Engineer: The target is a DNA-binding NtrC family response regulator from Pseudoxanthomonas, possibly just one domain of it.

Target sequence: MEKVRRVLFVEDEPDIAEVVADALSSEGFEVCVAANGRDALELLHTGIPFDSVITDVSMPDGVSGIDVAHEAARLNPAAKIIVASGHQLGHLPQLPERFEFIPKPYRLMGLLNAIS

Starting nanobody, numbered sequentially along the chain: EVQLVESGGGVVQPGGSLRLSCVASRISVAGQPMAWYRQTPGNQRDWLATIIAGNIIGYADSVKGRFTVSRDNAKNTVYLQMNSLRPEDTALYYCRDLSRSYWGQGTLVTVSS

Co-folded model of the target and the binder:
């Protein structure tokens, strides 16, 4: 029996992505990193089941983290969805109540607690 | 420094087979989410196949039934077995470690008569 906790982590800053992916891996998660929204949507559509998605809102390729979050929720209604942003919620599209918002900059422990 | 090195590309006739290898160094492929992509000139890389923990595998529709991904943890290597090759499979093929988004440099496959 395996109980793999699989996370899609969407982050366009490579140094941040590496540090967070290392932390998630140390906690027993299987982490897949996407550097932008198009990469993230492609991974979601591979048929890989993700238990959690952590996504940055603003990404360079015009696919927002909000779009990624909605698609993840559509594909797995039970997935835990965490949205990270440096903007106040008032500048974001209306988020479904089930999505968890984390302000940037976030502490690693805060992120790990949110995904637990 | 982390490296993924693809090999096994070459020229093959339509209907032929090739096996590509991706040898990793400074990271382990064991239990890691690994993927194969390909790219034709002027286009984005296209996802082909992914192997994750527990050897759960997904394939793109364009290659399902013709391509098989596998790994050999003792050799720290991921393979892509390509059968029934077609001219449209001509591309540069890349191995990718999904856990940190590391990419290889690619190996060229040309399918032509």
């Amino acid at each position: 029996m395996e109980k793999v906790r699989r996370v899609l982590f969407v982050e366009d800053e490579p140094d941040i992505a590496e540090v967070v992916a290392d932390a998630l891996s140390s906690e027993g998660f299987e982490v897949c990193v996407a550097a932008n929204g198009r990469d993230a949507l492609e991974l979601l559509h591979t048929g890989i089941p993700f238990d959690s998605v952590i996504t940055d809102v603003s990404m360079p390729d015009g696919v927002s983290g909000i779009d990624v979050a909605h698609e993840a929720a559509r594909l797995n209604p039970a997935a835990k969805i965490i949205v990270a942003s440096g903007h106040q919620l008032g500048h974001l599209p209306q988020l479904p109540e089930r999505f968890e918002f984390i302000p940037k900059p976030y502490r690693l422990m805060g992120l790990l607690n949110a995904i637990s | 420094e982390v490296q993924l090195v693809e090999s096994g590309g070459g020229v093959v006739q339509p209907g032929g087979s090739l096996r590509l290898s991706c040898v990793a160094s400074r990271i382990s492929v064991a239990g890691q989410p690994m993927a194969w992509y390909r790219q034709t000139p002027g286009n984005q890389r296209d996802w082909l196949a992914t192997i994750i923990a527990g050897n759960i595998i997904g394939y793109a529709d364009s290659v399902k039934g013709r391509f098989t991904v596998s790994r050999d943890n003792a050799k720290n290597t991921v393979y892509l077995q390509m059968n029934s090759l077609r001219p449209e499979d001509t591309a540069l093929y890349y191995c990718r470690d999904l856990s940190r988004s590391y990419w290889g440099q690619g190996t060229l496959v040309t399918v032509s008569s």

Analyst: Every structure and outcome here is a computational prediction, not an assay result.

Engineer: What does R96G do in the nanobody's CDR3?

Analyst: The predicted effect is strongly negative. R96 forms a salt bridge with the target's D39 and a hydrogen bond to the backbone of its V33. Glycine has no side chain for either job, and the mutant has no reliable pose, which suggests that the arginine is an anchor.

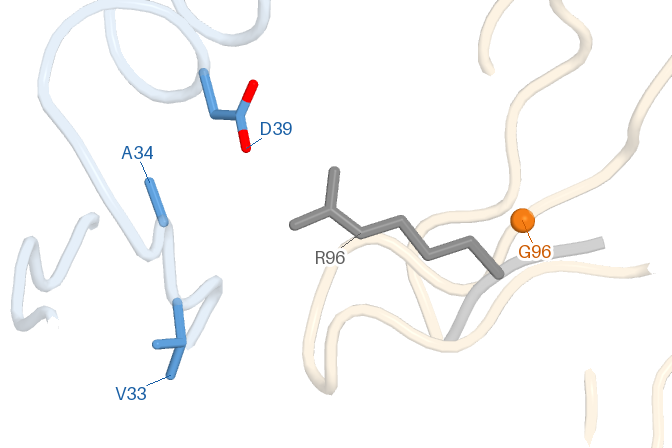
R96G near target V33, A34 and D39, with the old side chain gray, the new residue orange and target residues blue. The close-ups each come from a single predicted structure, whose polar contacts are dashed; the description keeps to bonds found in a majority of the models.

Engineer: What about P33I in CDR1 with I52M in CDR2?

Analyst: Predicted affinity is lower. In the parent sequence, P33 rests against the target's E30 and C32, and I52 against its R6 and I48. The replacements are hydrophobic but differently shaped, and the mutant cannot be placed with confidence. Either mutation could be responsible.

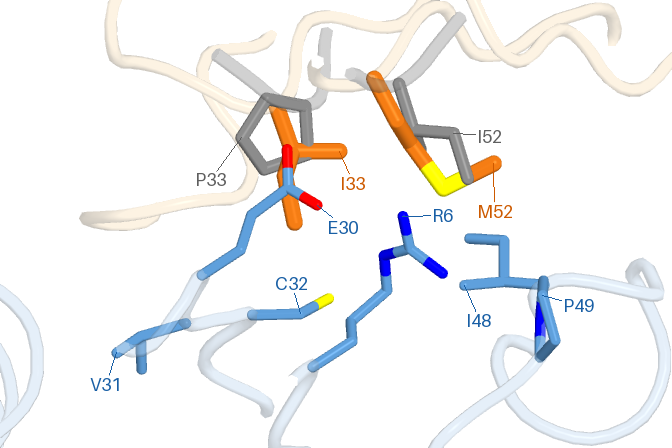
P33I and I52M near target R6, E30, C32 and I48.

Engineer: And L98I, in CDR3?

Analyst: This is expected to be a much weaker binder. L98 packs against the target's C32 and L43, while its backbone hydrogen-bonds to that of V33, on a target strand. With isoleucine, no dependable pose emerges. Branching next to the backbone may spoil the fit, even though size and hydrophobicity hardly change.

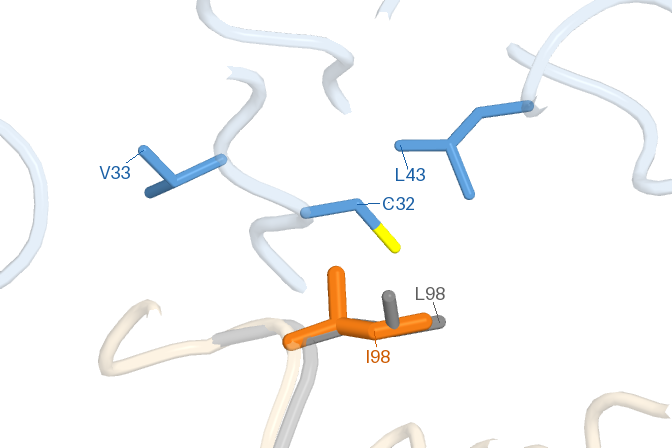
L98I overlaid on the parent pose, with target C32, V33 and L43.

Engineer: How does T50G in CDR2 fare with R100S in CDR3?

Analyst: The pair is predicted to impair binding severely. T50 touches the target's I48. R100 lies along a target helix, against E18, A21 and D22, and forms a salt bridge with D22. Shortening both removes packing surface and a complementary charge, and the pose becomes uncertain. I can't divide the loss between them.

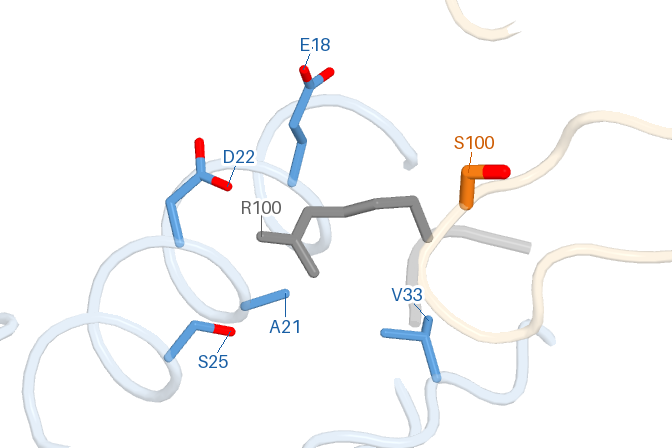
R100S overlaid on the parent pose, with target E18, A21 and D22.

Engineer: What happens with A53Q, in CDR2?

Analyst: Predicted affinity is higher, and this mutant becomes the parent sequence. Alanine only grazes the target's V4, R6 and E30. Glutamine packs against E30, and a hydrogen bond involving backbone links the two, so a polar residue seems to suit this charged patch. The gain comes despite the nanobody's D46 now sitting near the target's E42, both negatively charged.

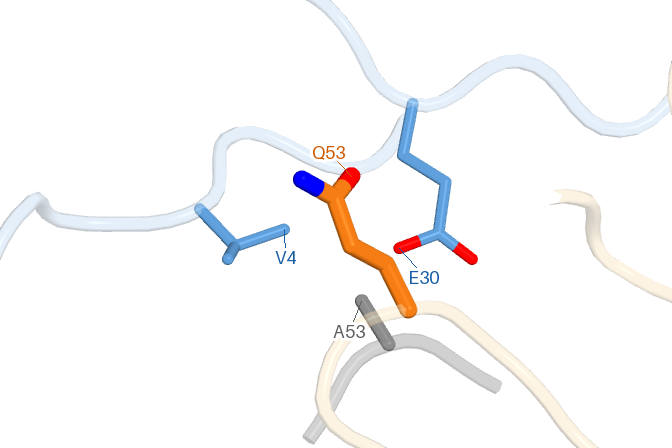
A53Q beside target V4 and E30.

Engineer: Suppose CDR3 takes both R96Y and Y102N.

Analyst: The predicted effect is negative. Tyrosine at 96 packs and hydrogen-bonds with the target's D39, but the salt bridge and the bond to V33 are gone. Position 102 loses its faint contact with target E18. The pose shifts, bringing new contacts with the target's C32, I48 and A35, while the nanobody's W47 loses its hold on target E42. Losing arginine is a plausible cause, given R96G, though Y102N may contribute.

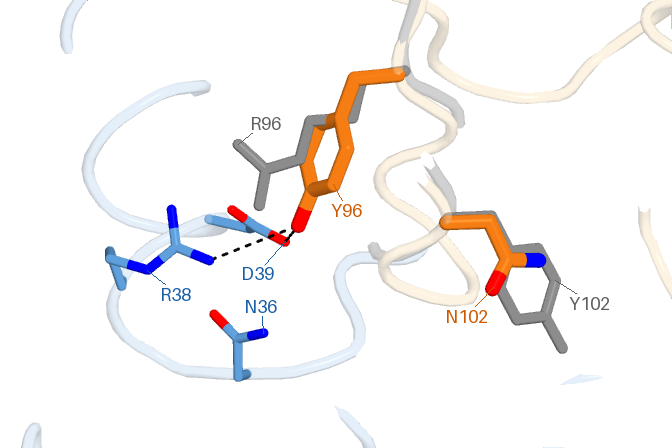
R96Y and Y102N, with the parent overlaid on the new pose, near target N36, R38 and D39.

Engineer: What does L98G do?

Analyst: It is predicted to impair binding greatly, and no convincing pose remains. Glycine could in principle keep the backbone bond to the target's V33, but it offers nothing to pack against C32 and L43, and probably makes the loop more flexible.

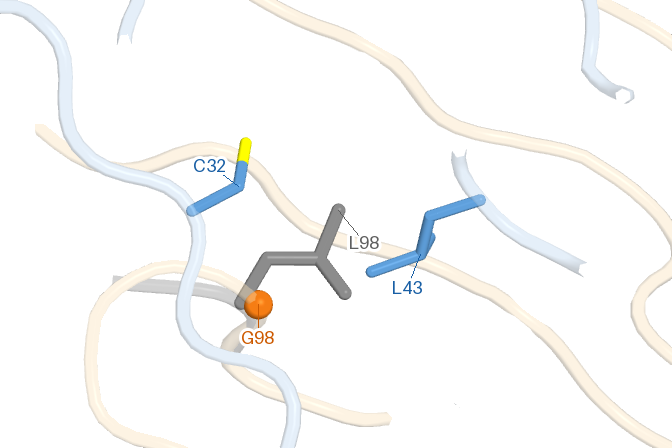
L98G overlaid on the parent pose, with target C32 and L43.

Engineer: And P33R together with S101D in CDR3?

Analyst: Predicted affinity is far lower, with no trustworthy pose. In this parent sequence, P33 contacts the target's C32 and S101 contacts its V33. Both mutations put a charge against a largely nonpolar residue, which could be costly, but their effects can't be separated.

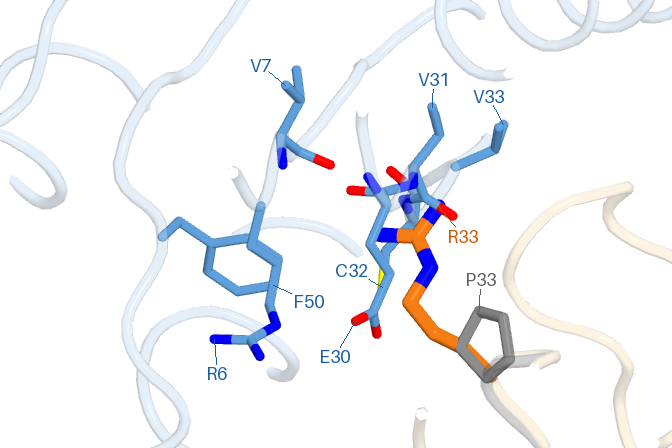
P33R overlaid on the parent pose, with target E30, V31, C32 and V33.

Engineer: What about T50F?

Analyst: This is expected to be a much stronger binder. Threonine reaches only the target's I48, whereas phenylalanine covers T46, G47 and I48, where a helix runs into a loop. The broad ring probably buries more of that surface. The nanobody's Q53 also gains a backbone hydrogen bond with target R6. The parent sequence now carries A53Q and T50F.

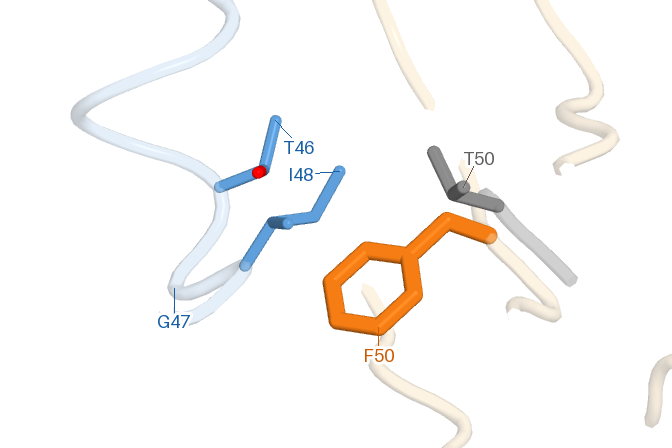
T50F beside target T46, G47 and I48.

Engineer: How does S99P fare in CDR3?

Analyst: The predicted effect is negative. Serine only brushes the target's A21, V31 and V33, and proline adds just a faint contact with C32. Meanwhile, neighboring R100 stops packing against target A21 and D22. Proline's constrained backbone may reposition the loop, so a residue with little contact of its own can still matter.

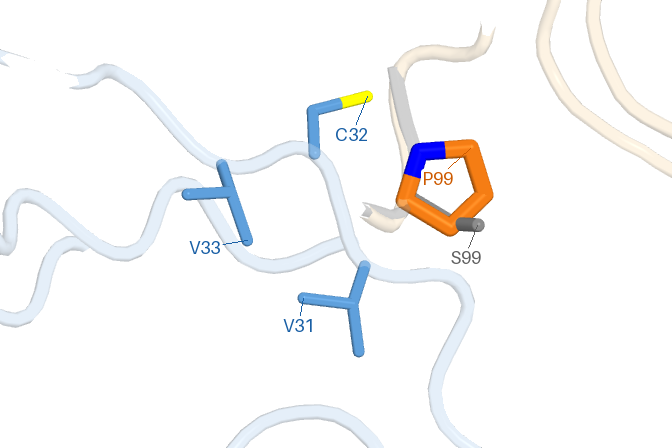
S99P near target V31, C32 and V33.

Engineer: What comes of L98Y?

Analyst: Predicted affinity falls sharply, and the mutant has no reliable placement. Leucine's contact with the target's C32 and L43 is largely hydrophobic. Tyrosine brings a rigid ring and a hydroxyl there, and either might be hard to accommodate beside the backbone bond to V33.

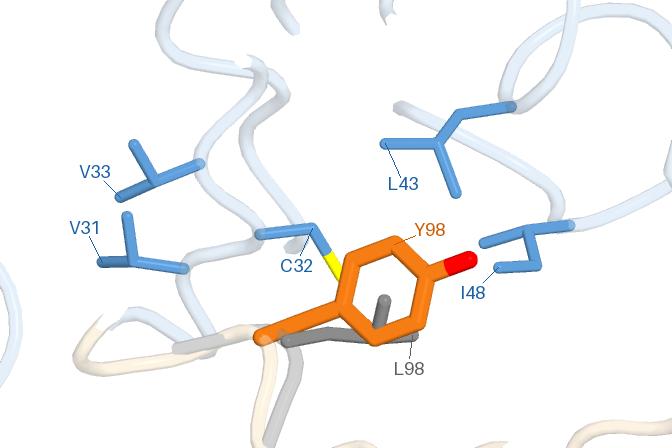
L98Y overlaid on the parent pose, with target C32, V33, L43 and I48.

Engineer: And L98F, the same ring without the hydroxyl?

Analyst: It too is expected to be a far weaker binder, again without a settled pose. So the hydroxyl alone is unlikely to explain the tyrosine result. In this parent sequence, the site at the target's C32 and L43 seems to prefer leucine's particular shape.

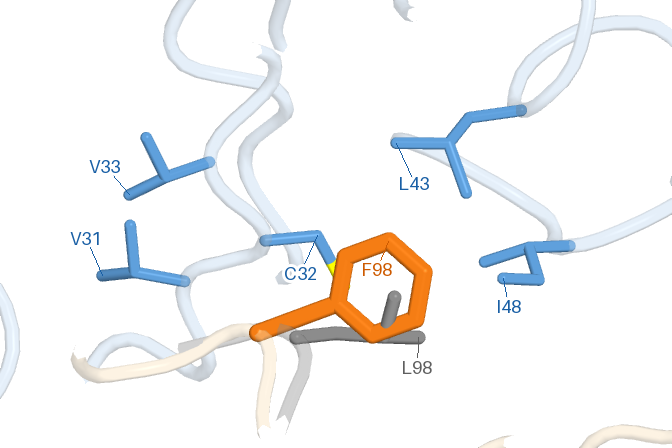
L98F overlaid on the parent pose, with target C32, V33, L43 and I48.

Engineer: What does Q53I do alongside S99D?

Analyst: The predicted effect is strongly negative, and the pose is unresolved. Q53 packs on the target's E30 and has backbone hydrogen bonds with R6 and E30. Isoleucine puts a nonpolar branch among those charges, while aspartate at 99 brings a charge near the target's nonpolar A21, V31 and V33. Either could be unfavorable.

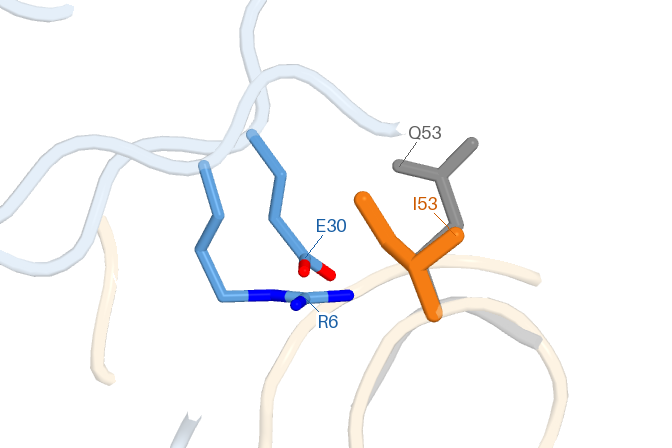
Q53I overlaid on the parent pose, with target R6 and E30.

Engineer: Now take P33K with F50M.

Analyst: Together they are predicted to impair binding heavily. Flexible side chains replace both the proline against the target's E30 and C32 and the aromatic ring over T46, G47 and I48. Lysine might seem a partner for E30, but there is no credible pose to support that, or to show which mutation costs more.

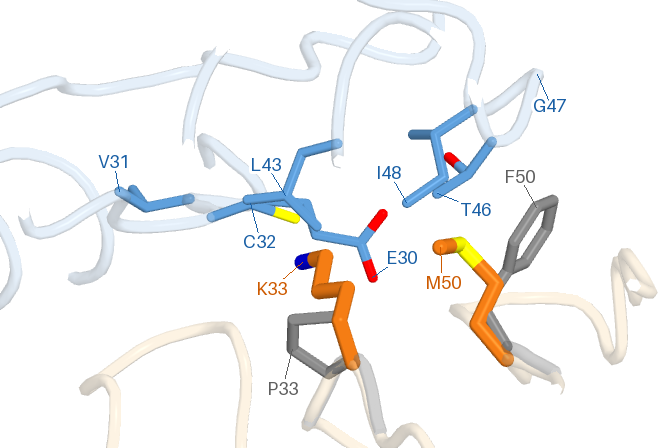
F50M and P33K overlaid on the parent pose, with target E30, C32, T46, G47 and I48.

Engineer: What about F50Y?

Analyst: Predicted affinity is about the same, so the parent sequence keeps phenylalanine. Tyrosine covers the same target residues, T46, G47 and I48, although the nanobody's Q53 loses its backbone bond with target R6. The ring appears to be what counts, with the hydroxyl merely tolerated.

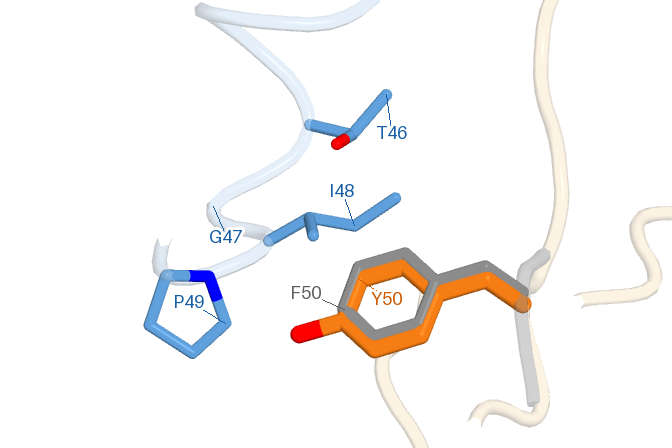
F50Y beside target T46, G47, I48 and P49.

Engineer: And P33I combined with F50T?

Analyst: This mutant is expected to be a much weaker binder. Isoleucine keeps proline's contacts with the target's E30 and C32, but threonine reaches only I48. The nanobody's I52 also comes away from target R6 and I48, and Q53 loses its bond with R6, although R100 gains one to target S25. Undoing T50F probably explains much of the loss, while the share from P33I is unknown.

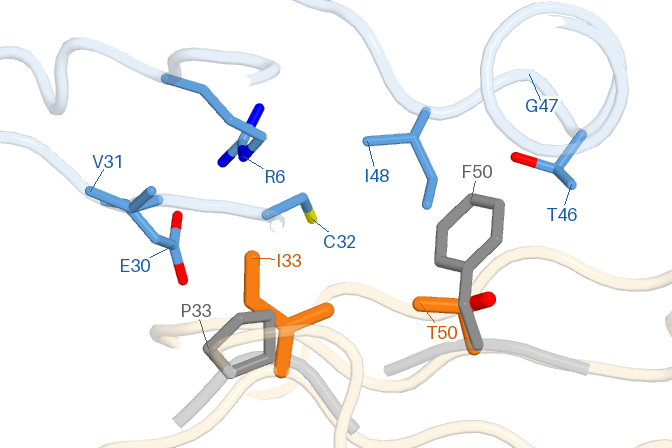
P33I and F50T near target E30, C32, T46, G47 and I48.

Engineer: What does I52P do?

Analyst: Predicted affinity is much lower. Isoleucine packs against the target's R6 and I48, whereas proline only skims R6 and E30. The nanobody's F50 trades target T46 and G47 for R6, and Q53 loses its bond with R6. I infer that I52 both fills space and helps position its CDR2 neighbors.

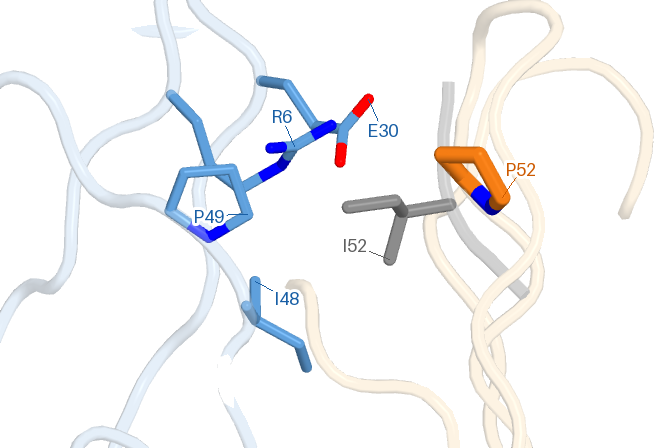
I52P near target R6, E30, I48 and P49.

Engineer: How does L98F fare when paired with S101I?

Analyst: The predicted effect is negative, though less so than for L98F alone. Phenylalanine keeps the contacts with the target's C32, L43 and V33 and adds I48. Isoleucine at 101 packs against target A17, V33 and A35, where serine hardly reaches V33 and D39, which may partly compensate. However, the nanobody's R100 loses packing on target A21 and D22, and F50 on G47. The ring can evidently fit, but perhaps at the expense of other contacts.

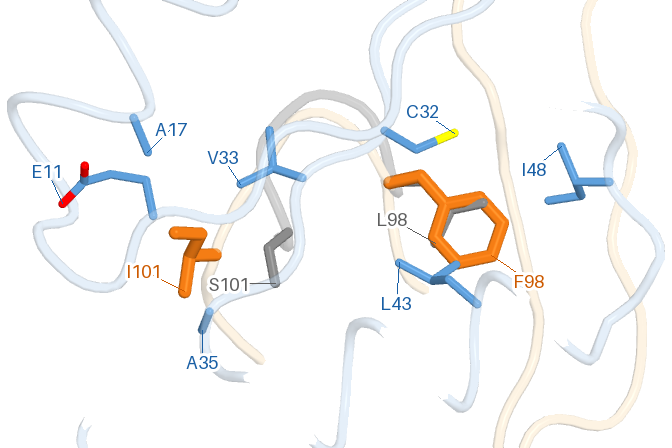
L98F and S101I near target A17, C32, V33, A35, L43 and I48.

Engineer: What about Q53S with S101N?

Analyst: The pair is predicted to improve binding, and both mutations enter the parent sequence. Serine at 53 hydrogen-bonds to the target's R6 and E30 and keeps a backbone bond with E30, which fits a hydroxyl's ability to both accept and donate. Asparagine at 101 turns a marginal contact with target V33 into packing, and R100 gains a hydrogen bond to target S25. Neither mutation appears alone, so the credit belongs to the pair.

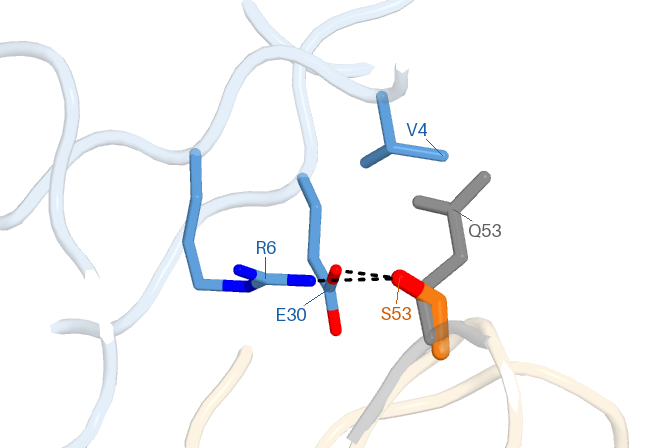
Q53S beside target V4, R6 and E30.

Engineer: Which design is best overall?

Analyst: That mutant, which differs from the start by T50F, A53S and S101N. It has a confidently modelled interface and is expected to be a much stronger binder than the starting nanobody.

Its sequence is: EVQLVESGGGVVQPGGSLRLSCVASRISVAGQPMAWYRQTPGNQRDWLAFIISGNIIGYADSVKGRFTVSRDNAKNTVYLQMNSLRPEDTALYYCRDLSRNYWGQGTLVTVSS

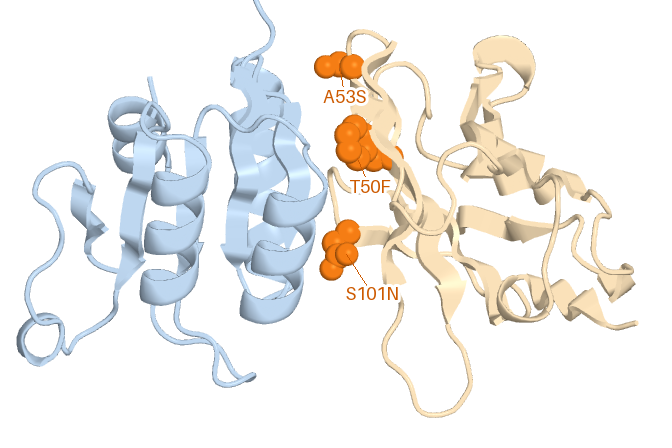
The whole final complex, with the target pale blue, the nanobody pale orange and side chains that differ from the start as orange spheres.

Engineer: What does this target want from a binder?

Analyst: In CDR3, the predictions favor leucine at 98, packed against the target's C32 and L43 and backbone-bonded to V33. They favor arginine at 96 for target D39 and retain another at 100 for D22, though that one is only changed in a pair. In CDR2, they favor phenylalanine or tyrosine at 50 over the target's T46 to I48, isoleucine at 52, and a polar residue at 53 for R6 and E30, with serine there and asparagine at 101 the best combination seen. The nanobody's P33 against target E30 and C32, and its framework W47 against E42 and T46, complete the main contacts.

They disfavor removing the charge at 96, reshaping the side chain at 98, shrinking the one at 50, and putting proline at 52 or 99. Replacing P33 or adding aspartate at 99 or 101 also looks unfavorable, although that evidence comes only from paired mutations.